The nanobody in this study covers a surface of strands and loops, with hydrophobic and charged side chains, on a DUF6497 family protein from Roseovarius. All structures and binding effects here are model predictions, and experiments might show something different.

Target sequence: MSFLALPSVAEPVTLPSGGQVDLHEILTESGDDAKVTRLRYVTIGYAPDAAGQDSTLRDATFLCQNRALPILSQPTDGQTIIISLADRAAPFGVMDASVAQIFEVFTVRNDTCIWEAF

Starting nanobody: QVQLVESGGGLVQAGGSLRLSCAASGARISRLIVTWFRQAPGKEREFVAAVNPFLGSITYLPSVKGRFTISRDNAKNTVYLQMSSLKPEDTAVYYCGGNRGYFNTNPNDVDYWGQGTQVTVSS

Computed backbone of the complex, before any changes:
């Protein structure tokens, strides 16, 4: 029996960029093709923007590899992980133009988060 | 070498309909946030509608909600803007914009732009 991940809401995560985020929601769904897990973070004291997308990719990769995978019990190859960073909490599925938000998509292979280039 | 190409603009009578297309190459629209903007003469580019594949959601400028519908055809790698009940104030050049994973309504934050297609609504 493995211990599931510790609560992440107790303390902010410091990112490689130096930014801090709180995890506010984890959603897991199973699709026809693959399991999808969403880790939805809120940034503390800053807002993601278009100029910071490369820095945000490094941060999201860190979150996927060092927070998402340990939280998941037995991640499976082909599983999708979506990391989002938003400047404030918003209900999932609501597209609010006043919320600054960036999304990055990863595929899990051999316990590694592989970035999905578009 | 992501390219977005708009088509479907033209002259139409008030109350009429048009469908605009935004065909993408060099990227899959399932991995892009695609946003329609418009620019009337002498005005700044204005957000019209966006589709976000990461949220599975759509949003509209309030003045077009109920009249315009944004949709995707992943097989054709194309995003559409169906415009109905058109008014003279909808006259503008319509642009599609694409973003890798960032969303807001500021045209200065768009990663990729199309060339635009003219829509003219006569009274």
């Amino acid at each position: 029996m493995s211990f599931l991940a510790l609560p992440s809401v107790a303390e902010p995560v410091t990112l490689p960029s130096g930014g801090q985020v709180d995890l506010h929601e984890i959603l897991t769904e199973s699709g026809d093709d693959a399991k999808v897990t969403r880790l939805r973070y809120v940034t503390i004291g800053y807002a993601p923007d278009a100029a910071g997308q490369d820095s945000t990719l490094r941060d999201a990769t860190f979150l996927c590899q060092n927070r998402a995978l340990p939280i998941l019990s037995q991640p499976t190859d082909g599983q999708t992980i979506i990391i989002s960073l938003a400047d404030r909490a918003a209900p999932f599925g609501v597209m609010d133009a006043s919320v600054a938000q960036i999304f990055e998509v990863f595929t899990v292979r051999n316990d590694t988060c592989i970035w999905e280039a578009f | 070498q992501v390219q977005l190409v708009e088509s479907g603009g033209g002259l139409v009578q008030a109350g009429g309909s048009l469908r605009l297309s935004c065909a993408a190459s060099g990227a899959r629209i399932s991995r892009l946030i695609v946003t329609w903007f418009r620019q009337a003469p002498g005005k700044e580019r204005e957000f019209v509608a966006a589709v976000n594949p990461f949220l599975g959601s759509i949003t509209y400028l309030p003045s077009v909600k109920g009249r315009f519908t944004i949709s995707r055809d992943n097989a054709k790698n194309t995003v559409y803007l169906q415009m109905s009940s058109l008014k003279p104030e909808d006259t503008a050049v319509y642009y599609c914009g694409g973003n890798r994973g960032y969303f807001n309504t500021n045209p200065n934050d768009v990663d990729y732009w199309g060339q635009g297609t003219q829509v003219t609504v006569s009274s």

Numbering runs sequentially along each chain, without an antibody scheme. Each round mutates the running best, initially the starting nanobody, and is compared with it.

Binder N104, in CDR3, has no steady contact with the target. What does N104S do?

Prediction: The modelled interface improves greatly, and N104S enters the running best. Serine makes no steady contact either, but in CDR2, L55 now packs on target G93 and S57 hydrogen-bonds to that glycine's backbone. The benefit may be indirect, through how the loops settle.

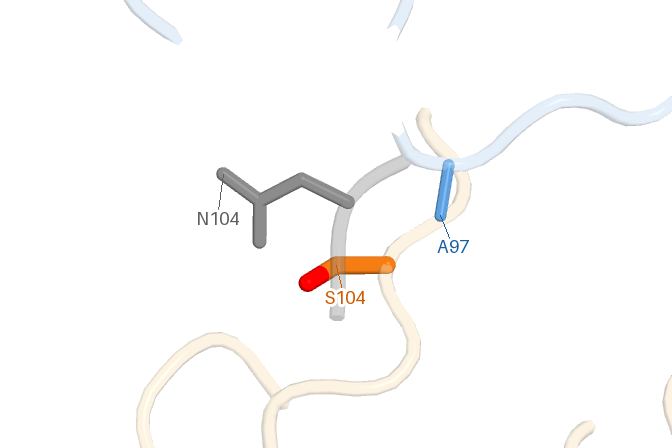
N104S near target A97, with the old side chain gray, the new one orange and target residues blue. Each close-up shows one of several predicted models, with close polar atoms joined by dashes; only those that persist from model to model count as bonds in the text.

Binder S57 has that hydrogen bond to target G93 and also rests against target M95. How does S57T fare?

Prediction: Predicted affinity falls, so serine stays. Threonine touches G93 but loses both the hydrogen bond and M95, while binder L55 slips off G93. The added methyl group probably crowds this loop, and new contacts in CDR3 do not compensate.

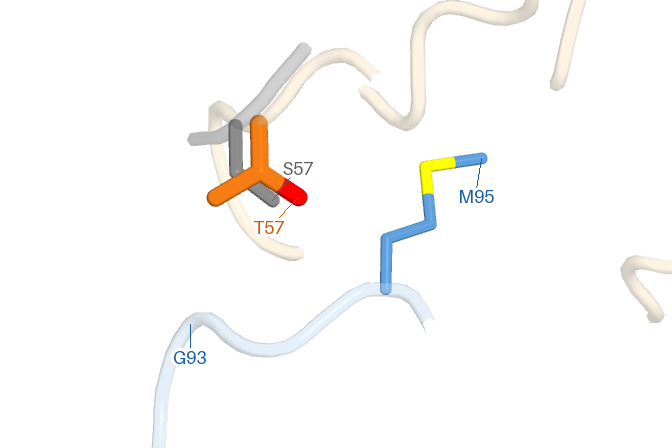
S57T with target G93 and M95.

In CDR1, R28 forms a salt bridge with target E116 and a hydrogen bond to the backbone of target A117. What follows from R28I?

Prediction: Predicted binding is about the same, and the mutation is not kept. Isoleucine loses both interactions and only grazes target F118. Binder R100 gains a salt bridge with target D54, which may offset the loss.

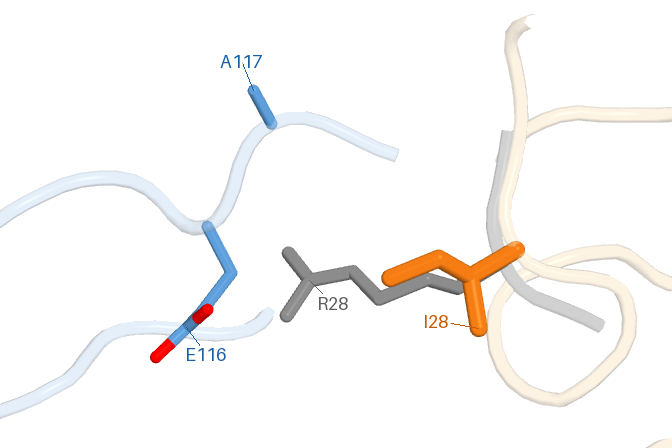
R28I with target E116 and A117.

N52, in CDR2, lies against target M95. What is the effect of N52D?

Prediction: This is a far poorer predicted binder, and N52 remains. The model cannot place the mutant confidently, so its contacts are unknown. Aspartate is nearly the size of asparagine, suggesting that the trouble is a negative charge beside a hydrophobic methionine, or the loss of the amide's hydrogen-bond donor.

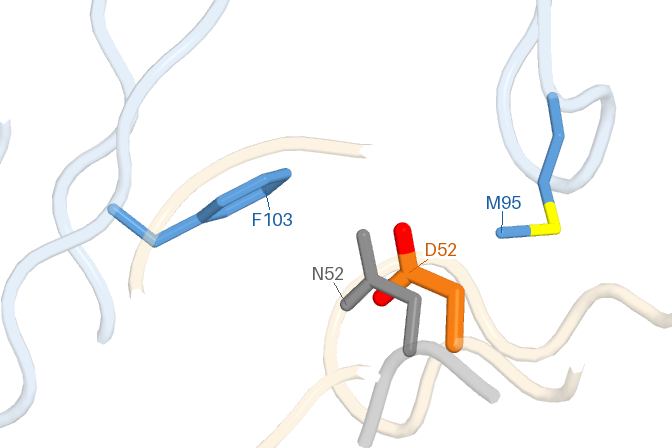
N52D with target M95 and F103.

Binder R28 still holds target E116 and A117. What about R28T?

Prediction: The modelled interface is essentially no better or worse, and arginine stays. Like isoleucine, threonine just brushes target F118, and binder R100 again pairs with target D54. With both a hydrophobic and a polar replacement tolerated, the arginine's contacts appear dispensable.

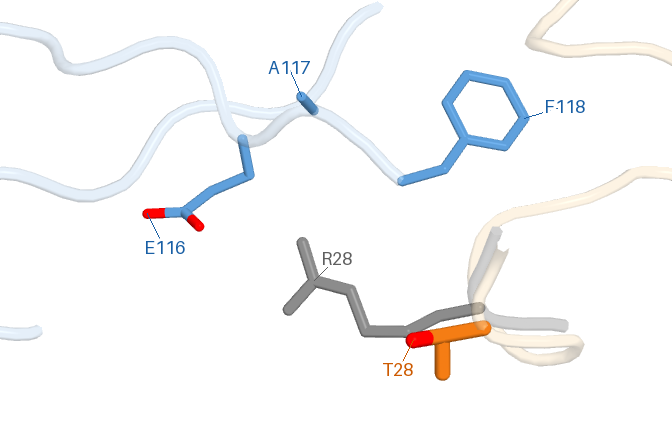
R28T with target E116, A117 and F118.

I58, in CDR2, makes only glancing contact with target M95. Where does I58T lead?

Prediction: The design is predicted to bind more tightly, and I58T joins N104S in the running best. Threonine is just as marginal to M95, while neighbouring S57 shifts its packing from target M95 to G93. These contacts do not clearly explain the gain.

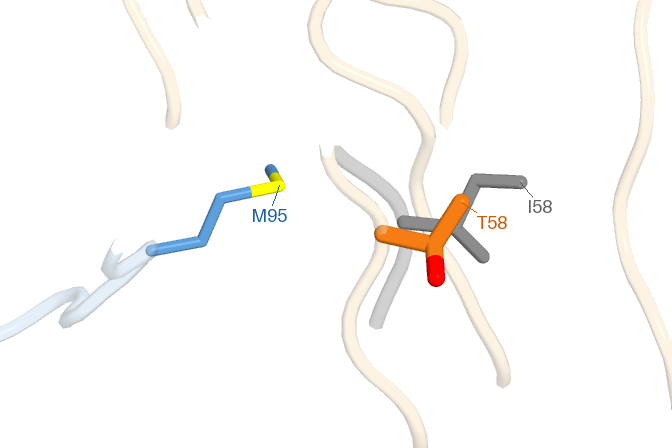
I58T with target M95.

G26, in CDR1, scarcely reaches target F118. Does G26H change anything?

Prediction: Predicted affinity holds roughly level, and glycine is retained. Histidine has no more hold on F118, so the position probably lies too far out for the added ring to matter.

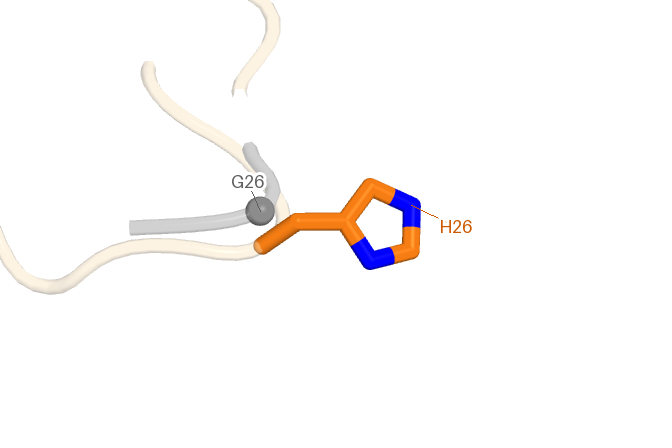
G26H, with no target residue close enough to be drawn.

Y102, in CDR3, packs against target A50 and I102. What happens with Y102F?

Prediction: There is little change in predicted binding, so the running best keeps tyrosine. Phenylalanine preserves both contacts and adds target D49 and A100. The ring seems to do the work, with no evident need for the hydroxyl.

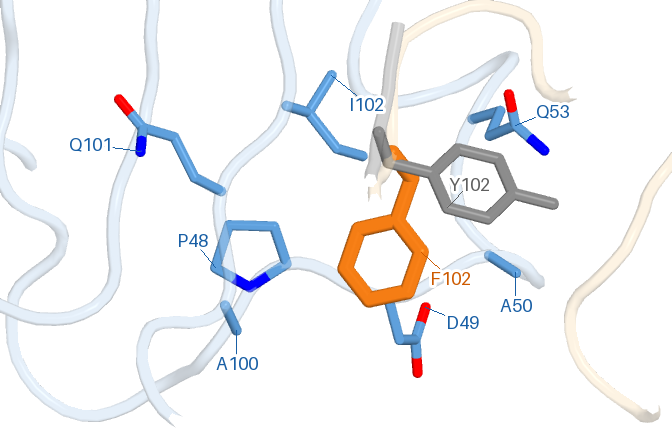
Y102F with target residues including D49, A50, A100 and I102.

L55, in CDR2, sits against target F92, G93 and F103. How does the design respond to L55E?

Prediction: Predicted affinity rises, and L55E is carried forward. Glutamate keeps all three contacts, forms a salt bridge with target R40 and hydrogen-bonds to the G93 backbone, a bond that binder S57 gives up as it regains target M95. The glutamate's methylene groups probably stand in for leucine while its carboxylate reaches polar partners.

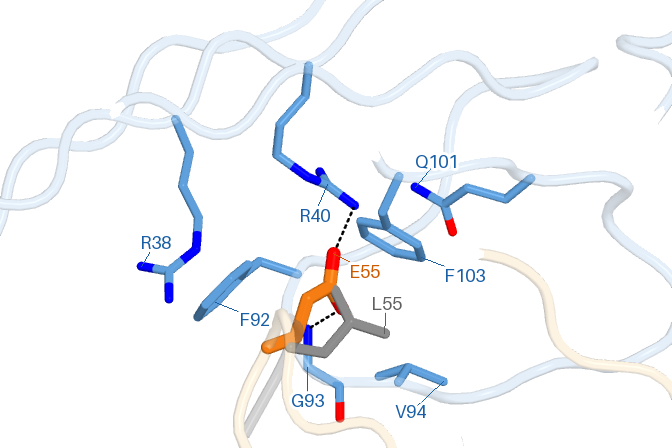
L55E with target residues including R40, F92, G93 and F103.

The binder's own F103, in CDR3, lies on target M95, D96 and A97. What comes of F103R?

Prediction: The modelled interface deteriorates sharply, and phenylalanine stays. Arginine loses M95 and only skims target D96, A97, V99 and Q101, forming no salt bridge with the aspartate. A flexible, charged side chain apparently cannot replace a flat hydrophobic ring here.

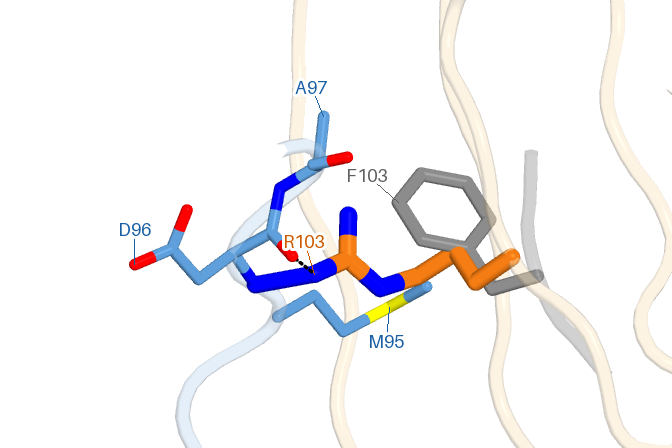
Binder F103R with target M95, D96 and A97.

Binder E55 pairs with target R40, bonds to the G93 backbone and packs on target F92, G93 and F103. What does E55D bring?

Prediction: The mutant is predicted to bind more weakly and is set aside. Aspartate still touches F92 and G93 but loses the salt bridge, the hydrogen bond and target F103. It has the same charge with one methylene fewer, so reach is the likely difference.

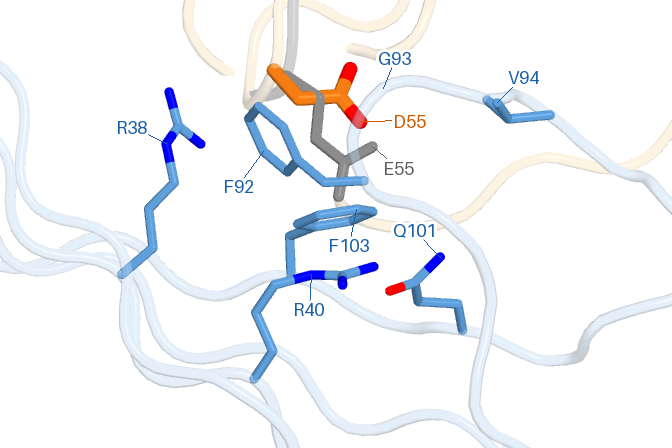
E55D with target residues including R40, F92, G93 and F103.

Binder S57 now packs on target G93 and M95. How does S57F compare?

Prediction: Predicted affinity falls steeply, leaving serine in place. The ring contacts target F92 and G93 but not M95, and binder E55 loses its hydrogen bond to G93. Both larger residues tried here cost a bond to that backbone, which suggests there is room only for a small side chain.

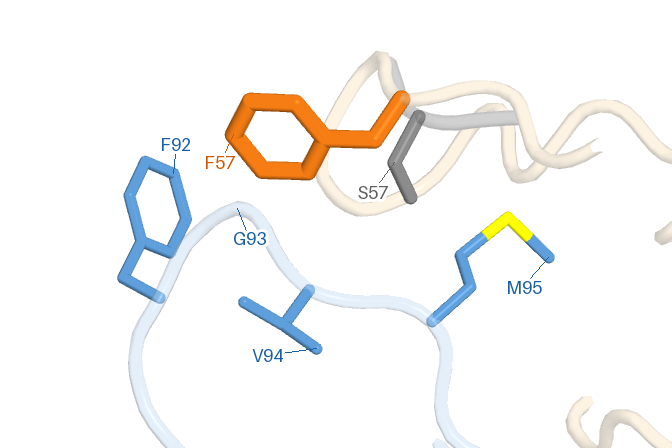
S57F with target F92, G93, V94 and M95.

R31, in CDR1, leans on target V105 and E116. What is the result of R31K?

Prediction: The two are comparable predicted binders, and R31 is retained. Lysine packs on target F118 instead. Either long, positive side chain seems able to find a resting place near the target's C-terminus.

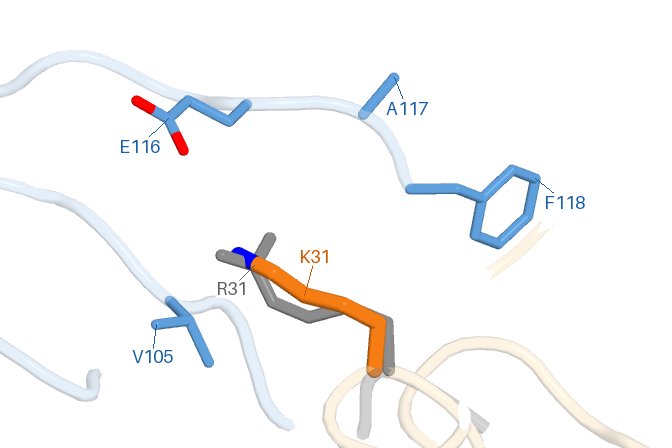
R31K with target V105, E116, A117 and F118.

F54, in CDR2, packs on target F103 and V105 and has a backbone hydrogen bond to target R38. What does F54V do?

Prediction: Valine makes a poorer predicted binder and is not adopted. The hydrogen bond and both packing partners persist, and target I82 is added, so no lost partner accounts for the decline. Valine presumably buries less hydrophobic surface than the ring.

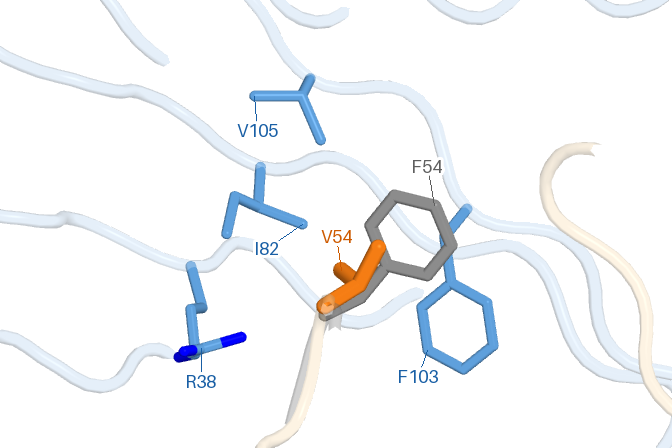
F54V with target R38, I82, F103 and V105.

D111, in CDR3, has no lasting contact with the target. How does D111Y turn out?

Prediction: Predicted affinity barely moves, and the running best is unchanged. Tyrosine finds no steady partner either. Binder R100 gains packing and a hydrogen bond at target Q53, without evident benefit.

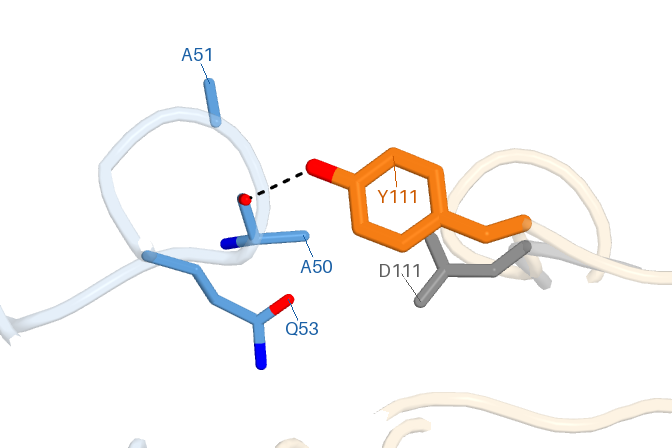
D111Y with target A50, A51 and Q53.

The best design overall is N104S+I58T+L55E. It is a far better predicted binder than the starting nanobody, and its interface is modelled with confidence.

Final nanobody: QVQLVESGGGLVQAGGSLRLSCAASGARISRLIVTWFRQAPGKEREFVAAVNPFEGSTTYLPSVKGRFTISRDNAKNTVYLQMSSLKPEDTAVYYCGGNRGYFSTNPNDVDYWGQGTQVTVSS

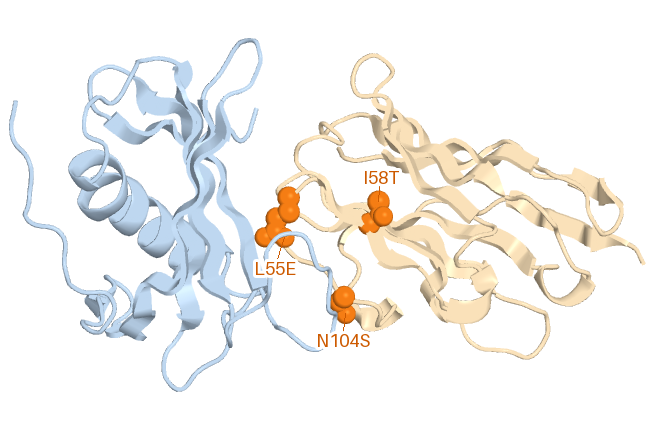
The final complex, with the target pale blue, the binder pale orange and side chains that differ from the start as orange spheres.

The predictions favor an interface carried by CDR2 and CDR3, gathered around target M95 and F103. On the binder, they favor aromatic rings at 54, against target F103 and V105, and at 103, against target M95 through A97. Position 55 does best with glutamate, long enough to reach target R40 while packing on target F92 and F103. Neutral asparagine suits 52, small serine suits 57, and either tyrosine or phenylalanine serves at 102.

Serine at binder 104 and threonine at 58 help in the model despite little direct contact, whereas the mutations tried at 26, 28, 31 and 111 make little difference. Binder R100, which pairs with target E104, and G101, which bonds backbone to backbone with target F103, also contribute contacts but are untested. The predictions argue against placing charge beside target M95 at binder 52 or 103, enlarging 57, shrinking 54 or shortening the acid at 55.